The target was a DUF1858 domain-containing protein from a Chloroflexota bacterium.

Target sequence: MARRMRITRKTRIEDILDRYPHAVAVLDEFGVYFDPFTYVNLKATVEEAAGYNAVKDHKAFLHALQKAVDNPPPKE

Starting antibody Fv, with VH and VL each numbered sequentially: VH: EVQLQQSGPELVKPGASVKVSCKASGYDISKYGTYWVKQNHGESLEWIAYINLKDNLLFYNQKFQGKATVTLDKSSSTAFMHLNSLTSEDSAVYYCARIDSAYGFWGQGTLVTVSA VL: QAVVTQESALTTSPGETVTLTCRSSTGAVTMDNWANWVQEKPDHLFSGLIGVTSIRYPGVPARFSGSLTGDKAVLTITGAQTEDEAIYFCALFYDPHWVFGGGTKLTVL

This is the structural model for those sequences.
Amino acid sequence: MARRMRITRKTRIEDILDRYPHAVAVLDEFGVYFDPFTYVNLKATVEEAAGYNAVKDHKAFLHALQKAVDNPPPKE
Amino acid sequence: EVQLQQSGPELVKPGASVKVSCKASGYDISKYGTYWVKQNHGESLEWIAYINLKDNLLFYNQKFQGKATVTLDKSSSTAFMHLNSLTSEDSAVYYCARIDSAYGFWGQGTLVTVSA
Amino acid sequence: QAVVTQESALTTSPGETVTLTCRSSTGAVTMDNWANWVQEKPDHLFSGLIGVTSIRYPGVPARFSGSLTGDKAVLTITGAQTEDEAIYFCALFYDPHWVFGGGTKLTVL
């Protein structure tokens, strides 16, 4: 069984989504979104993405990401 | 809730210009990127342009530089694409779209027919 | 100049799992290509399915999934439905422009 990823302020968003694509719902909840022309958020760390998007509560954002990683959805 | 409503079909003569509108509802169009796409007779798709006012970004497919000009009006939540010097090769269905990590939403399309 | 290649047509039956592929002429498809899957139904009705390779857009049924497999982007429909009969386009980003594949016509008997 693969070890769950520890989410820190320095974890890159793209690394989270590569392994845990369902975490995109947390990004959407906190107003963090991206497309290829604004890929800065995808290449960013958690703390950089929160700053770029003016996320109000950075600690809540980080905890929500960890919660999503720790609680993957049932298999489809 | 998210909706992109495009202007109606256009029938025009060669050499004319058209302006296609794309009104966003359910979000502030000035905060997200908007794409324009051409669907040709053979149903192939070509990317035309991308505009994002928030980050002051404007990109064109080189094939459409000089042909297409895209703008955005924040107050009406409407994106526009202007096509100039139309020829029969410009006859197509044109789409606006919002494509990002949150949505992949397309307008209903605008048929442009260039006929003598 | 990059070319994006898809199967021209595929046939499946209700309840079957079907896989659509999206190949890049420049090499392996990666996350940097931002693989995007779009469904076209009659009459030019386009709906986004999958963005950023694997992100299912709101309202898209769970039977649709996107992934990178081998060197390709892949759209998998697990338990195909008759209403899934449509044309499926993939698009790949090659900074700073997008290239669409030719589309796959999926027939569900």

The structures and binding effects described here, however plausible, were computed rather than measured.

## Step 1: VH Tyr35

The edit Tyr35→Glu in CDR-H1 replaced a ring that lay against Phe37 in a target loop. The variant showed unchanged predicted binding, and the starting design remained the template, the design on which edits were made. Glu35 only grazed Phe37, but new contacts elsewhere, including hydrogen bonds to target Tyr33 and Asp28, may have offset the lost packing.

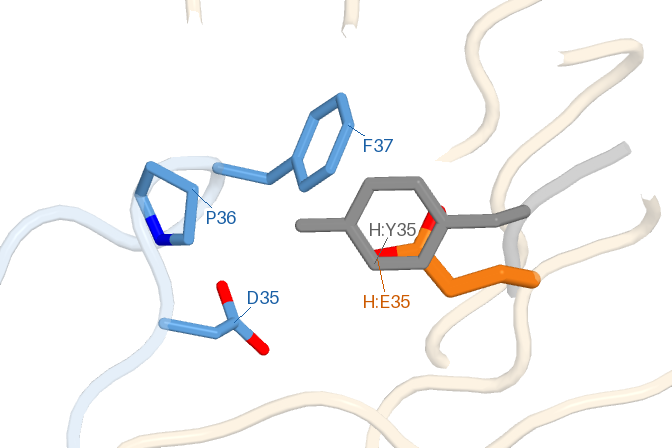
VH Tyr35→Glu, with the old side chain in gray, the new one in orange and target Asp35, Pro36 and Phe37 in blue. Only one of the repeated predictions is pictured each time, with dashes for its possible hydrogen bonds; the text follows the consensus of the predictions, so the two can differ.

## Step 2: VH Gly33 and VL Val52

VH Gly33→Pro/VL Val52→Ile altered residues that made only marginal contact with target Asp35 and Phe34, respectively. Introducing the pair left the predicted affinity unchanged, and neither edit was kept. Pro33 packed against target Tyr33, while Ile52 brushed target Leu42. These small nonpolar additions apparently fitted without contributing much.

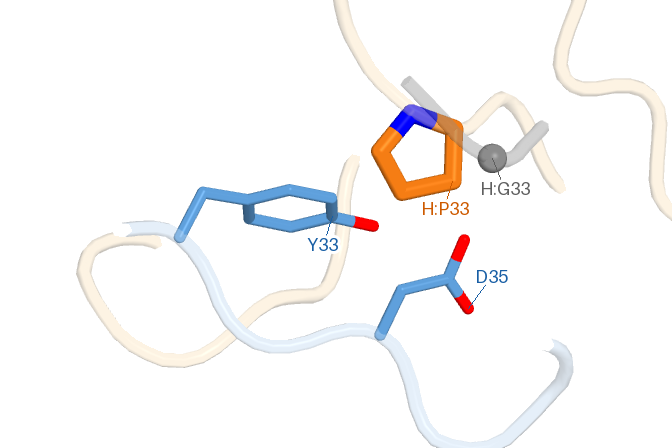
VH Gly33→Pro with target Tyr33 and Asp35.

## Step 3: VH Tyr50 and VL Ile55

VH Tyr50→Glu/VL Ile55→Val changed two interface residues. Tyr50, in CDR-H2, hydrogen-bonded to target Asp35 and packed against both it and Phe37, while Ile55, in CDR-L2, rested on target Val24. Judged against the template, the variant's modelled hold was looser, and it was discarded. No reliable bound structure emerged. A carboxylate in place of the hydroxyl might have repelled Asp35, although the shorter valine could also have contributed.

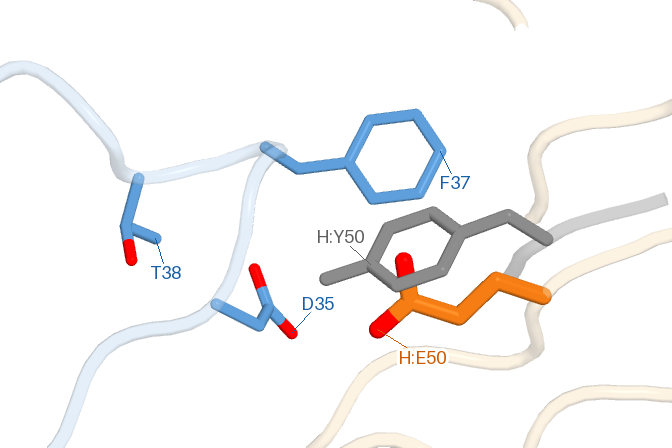
VH Tyr50→Glu with target Asp35, Phe37 and Thr38.

## Step 4: VL Asp32 and Phe93

In VL Asp32→Tyr/Phe93→Arg, the CDR-L1 aspartate had formed a salt bridge with target Lys43, and the CDR-L3 phenylalanine had covered target Pro36 and Phe37. The variant was expected to bind less tightly than the template, which was retained. Its position on the target was uncertain. Breaking the ion pair and bringing a charge to a nonpolar patch were both plausible, but inseparable, causes.

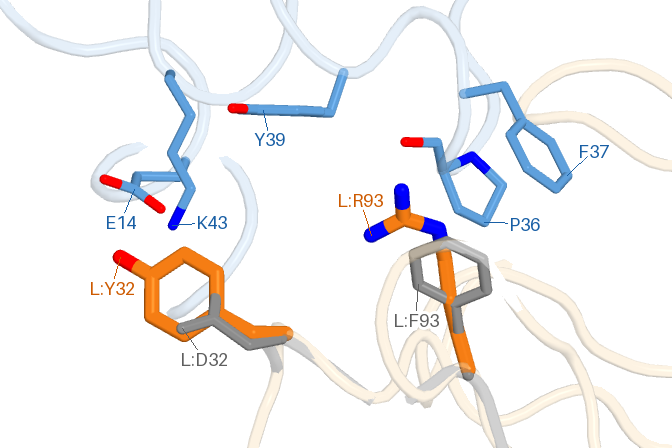
VL Asp32→Tyr/Phe93→Arg, overlaid on the earlier design's pose, with target Pro36, Phe37 and Lys43.

## Step 5: VH Gly33

Gly33→Lys placed a long, charged side chain in CDR-H1, where glycine had scarcely reached target Asp35. The variant showed poorer predicted binding and was set aside. It could not be placed on the target with confidence, so no contacts explained the loss. Since proline had been tolerated here, the site may have had room only for a compact residue, despite the nearby acid.

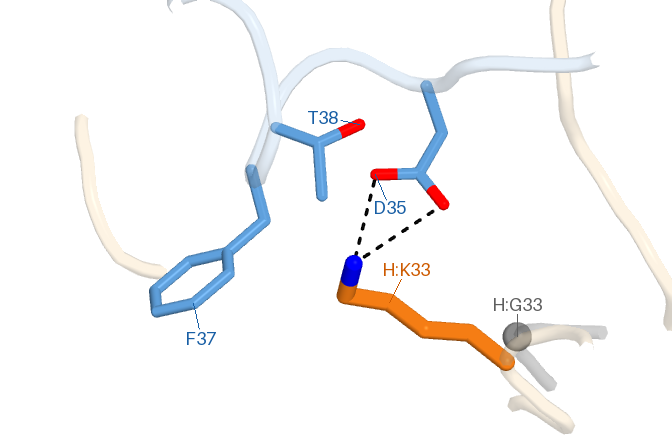
VH Gly33→Lys with target Asp35, Phe37 and Thr38.

## Step 6: VL Phe93

Phe93→Gly removed the ring that lay over target Pro36 and Phe37. Introducing it left the computed affinity unchanged, and the template stood. Gly93 made no persistent contact, but nearby VL Pro96 now packed against Phe37, perhaps in compensation. Loss of this ring alone was therefore unlikely to explain step 4.

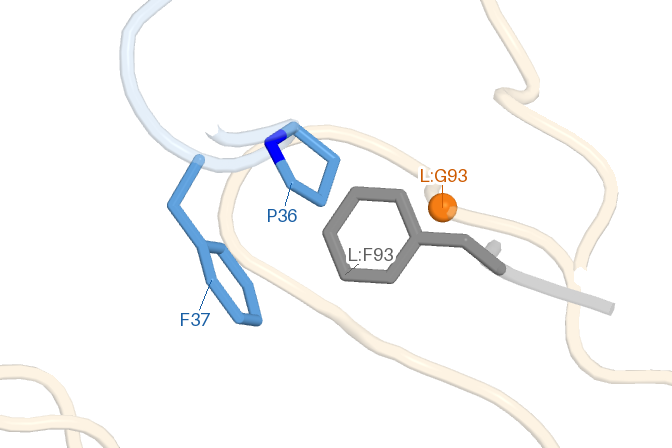
VL Phe93→Gly with target Pro36 and Phe37.

## Step 7: VL Ser54 and Arg56

Ser54→Gln/Arg56→Glu modified CDR-L2, where the serine skimmed target Pro21 and the arginine had no lasting contact. The variant's predicted hold was neither firmer nor looser than the template's, and it was not adopted. Gln54 hydrogen-bonded to the backbone of target Leu17 and Asp18, while Glu56 remained unengaged. VH gained contacts with target Tyr33, but VL Trp98 lost its packing on Phe37, so gains and losses may have cancelled.

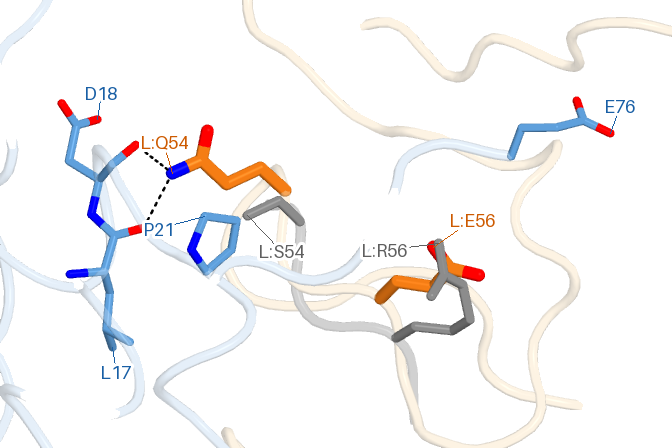
VL Ser54→Gln/Arg56→Glu with target Leu17, Asp18, Pro21 and Glu76.

## Step 8: VH Asp55

Asp55→Glu lengthened an acidic CDR-H2 residue that had lightly touched target Thr38. The variant was expected to bind as well as the template, which stayed in place. Glu55 hydrogen-bonded to target Tyr52, but such a bond may have been worth little more than the bonds to water that it replaced.

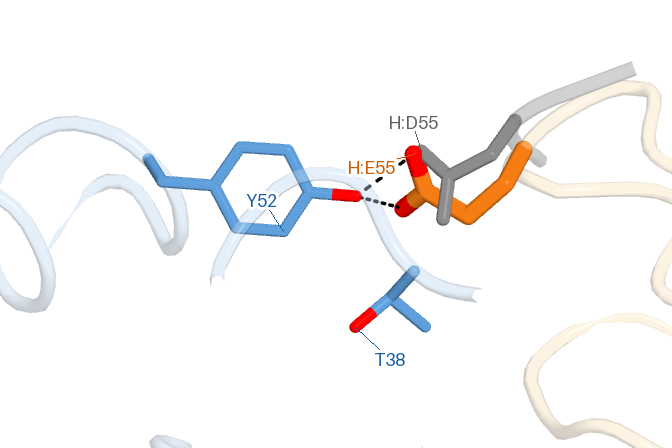
VH Asp55→Glu with target Thr38 and Tyr52.

## Step 9: VH Ile99 and VL Ser54

VH Ile99→Phe/VL Ser54→Lys replaced a CDR-H3 residue at the fringe of target Asp35 and the serine beside target Pro21. The variant showed better predicted binding and became the template. Phe99 remained marginal, whereas Lys54 formed a salt bridge with Asp18, on a target helix, and a hydrogen bond to its backbone. VH Tyr103 also gained a hydrogen bond to target Asp28. Glutamine had reached the same backbone without benefit, which suggested that the charge mattered, although the lysine was not tested alone.

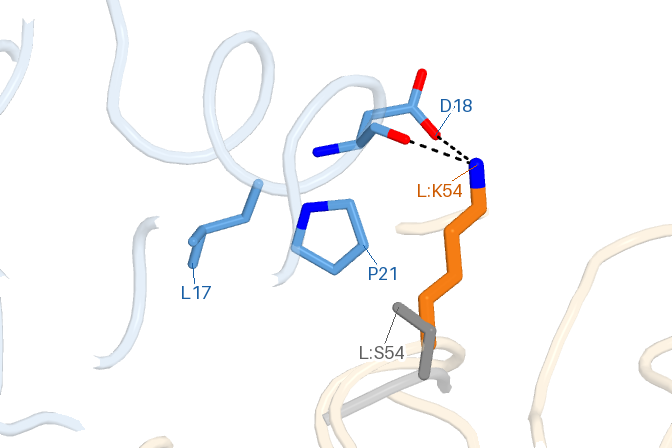
VL Ser54→Lys with target Leu17, Asp18 and Pro21.

## Step 10: VL Met31

Met31→Arg changed a CDR-L1 residue that had only just reached target Asp18. Introducing it increased the predicted affinity, and the edit was carried forward. Arg31 packed against target Glu14 and formed salt bridges with Glu14, Asp15 and Asp18. These acids lay close together on the helix, where a long side chain ending in a broad, positive guanidinium group probably suited them far better than neutral methionine.

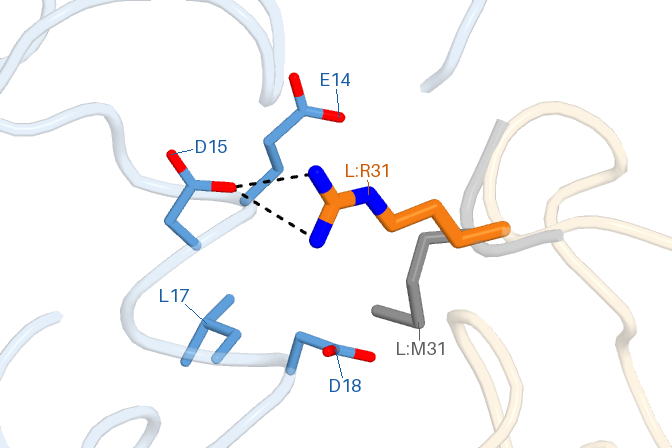
VL Met31→Arg with target Glu14, Asp15 and Asp18.

## Step 11: VH Tyr50

Tyr50→Gly removed the side chain that hydrogen-bonded to target Asp35 and packed against Asp35 and Phe37. The variant's modelled hold was looser than the template's, so tyrosine was retained. Gly50 had no stable contact, and VH Tyr103 lost its packing on target Tyr33. Together with step 3, this suggested that the site needed tyrosine's combination of an aromatic ring and a hydrogen-bond donor.

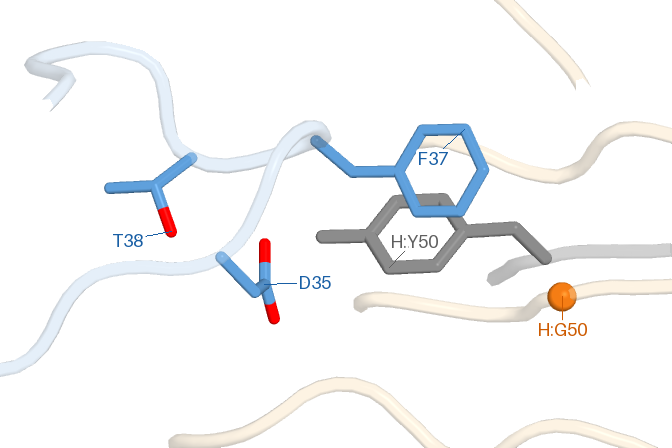
VH Tyr50→Gly with target Asp35, Phe37 and Thr38.

## Step 12: VH Tyr32 and Phe99

Tyr32→Phe/Phe99→Ile removed the hydroxyl from a CDR-H1 ring lying against target Tyr33 and restored the original residue at position 99, on the edge of target Asp35. The variant was expected to bind more tightly than the template and replaced it. Both residues kept their predecessors' contacts, leaving the gain unexplained. Phe99 was evidently dispensable, which further pointed to VL Lys54 as the useful edit in step 9.

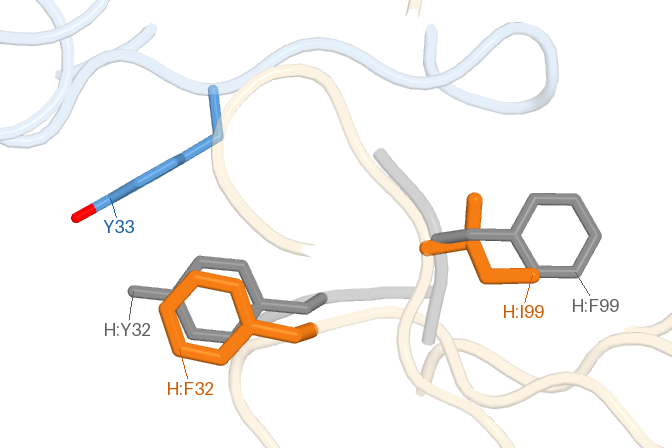
VH Tyr32→Phe/Phe99→Ile with target Tyr33.

## Step 13: VH Phe59

Phe59→Leu exchanged a CDR-H2 ring that contacted target Phe37 for an aliphatic side chain. The variant showed unchanged predicted binding and was not pursued. Leu59 still packed against Phe37, implying that nonpolar bulk sufficed here. Elsewhere, VH Asp55 gained a hydrogen bond to the backbone of target Tyr39, while VL Arg31 came close to the like-charged target Arg12.

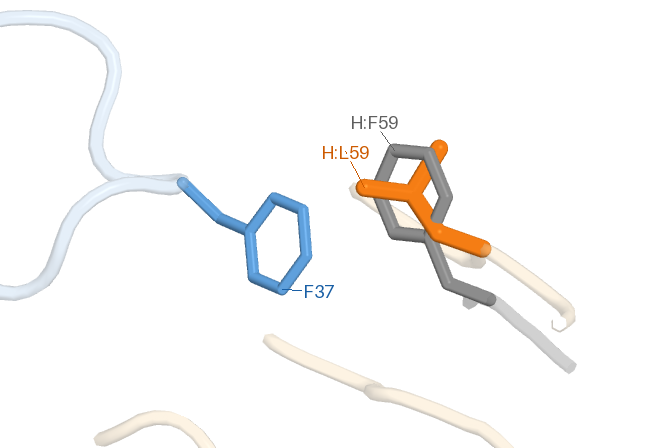
VH Phe59→Leu with target Phe37.

## Step 14: VL Arg31 and Ile55

In Arg31→Leu/Ile55→Arg, the original arginine had paired with target Glu14 and Asp15 and hydrogen-bonded to the Glu14 backbone, while the isoleucine had packed against target Leu17 and Val24. Introducing these edits greatly decreased the predicted affinity, and both were rejected. Leu31 made no sustained contact, Arg55 packed only against Val24, and several VH contacts shifted. The lost salt bridges were a likely cause, though a charge beside the nonpolar patch may have added to the cost.

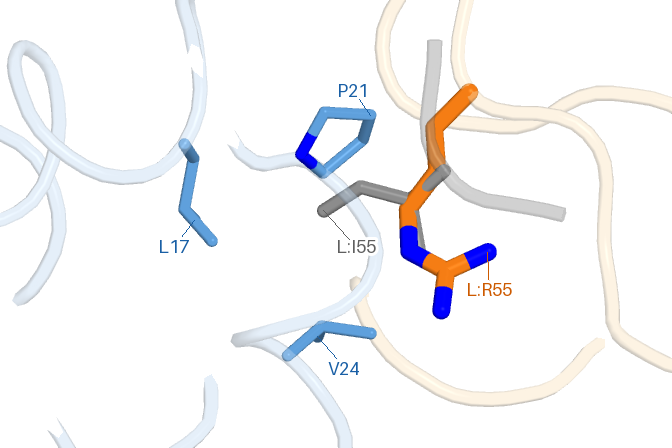
VL Ile55→Arg with target Leu17, Pro21 and Val24.

## Step 15: VL Arg31

Arg31→Leu was next made alone, again replacing the partner of target Glu14 and Asp15. The variant's computed hold was much looser than the template's, and arginine stayed. Leu31 merely brushed target Glu14 and Leu42, and VH Asp55 lost a hydrogen bond to target Tyr52. This edit was thus sufficient for a large loss, leaving the effect of Arg55 unresolved. Like methionine, leucine presumably could not satisfy the acidic cluster.

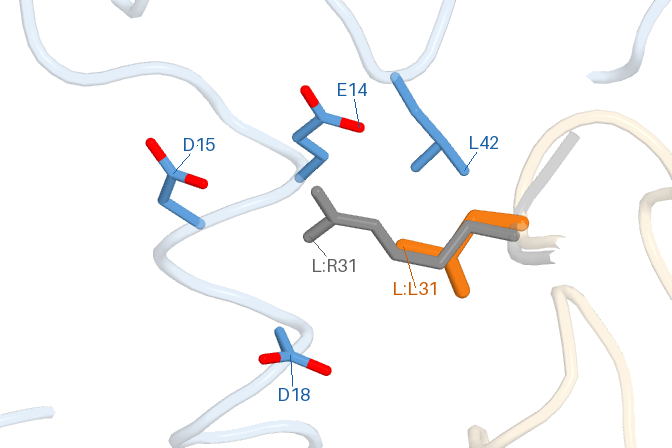
VL Arg31→Leu with target Glu14, Asp15, Asp18 and Leu42.

## Step 16: VH Ser30 and Ser101

Ser30→Thr/Ser101→Ile altered a CDR-H1 residue with no regular target contact and a CDR-H3 residue that packed against target Phe34 and hydrogen-bonded to its backbone. The variant was expected to bind more tightly than the template, and both edits were kept. Ile101 preserved the bond between the two backbones and packed against target Leu17, Tyr33 and Phe34, while VL Arg31 gained packing on Asp18. Because Thr30 remained unengaged, fuller coverage of this hydrophobic site was the likelier explanation, though neither edit was isolated.

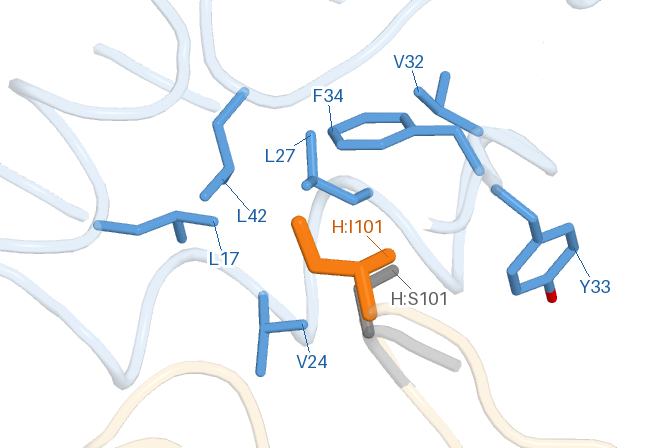
VH Ser101→Ile with target Leu17, Tyr33, Phe34 and Leu42.

## Step 17: VL Trp34 and Ile55

Trp34→His/Ile55→Gly reduced the size of two side chains. The CDR-L1 tryptophan had spanned target Phe34, Asp35, Pro36 and Leu42, and the isoleucine had covered Leu17 and Val24. The variant showed far poorer predicted binding and was discarded. His34 only grazed target Tyr39 and Leu42, Gly55 scarcely met Pro21, and VL Arg31 lost some of its contacts. Uncovering two largely nonpolar surfaces probably caused the decline, in unknown proportions.

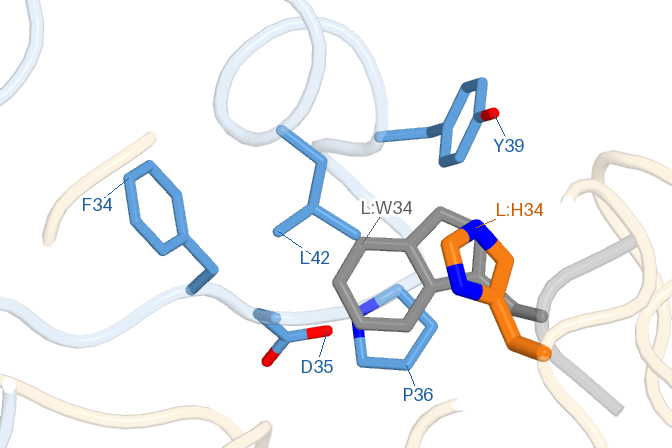
VL Trp34→His with target Phe34, Asp35, Pro36, Tyr39 and Leu42.

## Step 18: VL Trp34 and Pro96

Trp34→Leu/Pro96→Ile replaced the same broadly packed tryptophan and a CDR-L3 proline in slight contact with target Phe37. Introducing the pair decreased the predicted affinity, and the template was retained. Leu34 packed only against target Pro36, Ile96 remained marginal, and VL Arg31 again lost contacts. Neither leucine nor histidine appeared able to match the broad indole ring, although each had been accompanied by another edit.

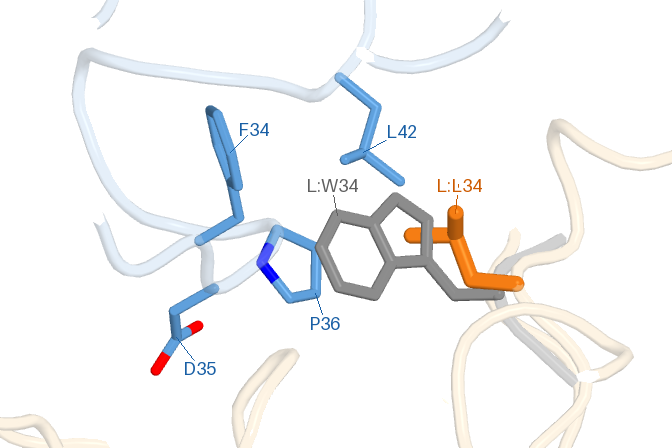
VL Trp34→Leu with target Phe34, Asp35, Pro36 and Leu42.

## The resulting design and the target's preferences

The best design was that of step 16, carrying VH Ser30→Thr/Tyr32→Phe/Ser101→Ile and VL Met31→Arg/Ser54→Lys. It had a confidently modelled interface and was predicted to bind far better than the starting design.

Final sequence: VH: EVQLQQSGPELVKPGASVKVSCKASGYDITKFGTYWVKQNHGESLEWIAYINLKDNLLFYNQKFQGKATVTLDKSSSTAFMHLNSLTSEDSAVYYCARIDIAYGFWGQGTLVTVSA VL: QAVVTQESALTTSPGETVTLTCRSSTGAVTRDNWANWVQEKPDHLFSGLIGVTKIRYPGVPARFSGSLTGDKAVLTITGAQTEDEAIYFCALFYDPHWVFGGGTKLTVL

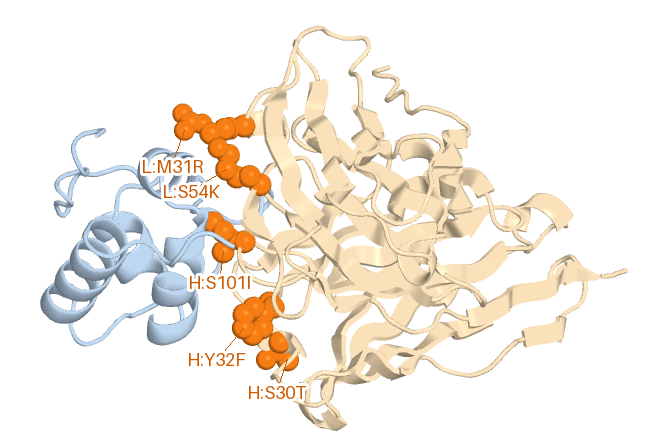
The whole final complex, with the target in pale blue, the binder in pale orange and side chains differing from the start as orange spheres.

The predictions favored positive charge opposite the target's acidic helix. Arginine at VL 31, facing Glu14, Asp15 and Asp18, had the clearest support, and lysine at VL 54 probably helped through Asp18. Along the target loop from Tyr33 to Phe37 and the neighboring Leu17, Val24 and Leu42, they favored close, mainly nonpolar packing: tyrosine at VH 50, with its hydroxyl bonded to Asp35, and, on the evidence of paired edits, tryptophan at VL 34, isoleucine at VH 101 and perhaps phenylalanine at VH 32 and isoleucine at VL 55.

VH 35, VH 59 and VL 93, around target Phe37, each tolerated a substitution, and added neutral hydrogen bonds brought no evident gain. The predictions argued against a neutral, hydrophobic residue at VL 31, lysine at VH 33, and smaller side chains at VH 50 or VL 34. Less certainly, they also disfavored an acid facing target Asp35 and the combination of arginine beside target Pro36 and Phe37 with loss of the VL Asp32 salt bridge to target Lys43.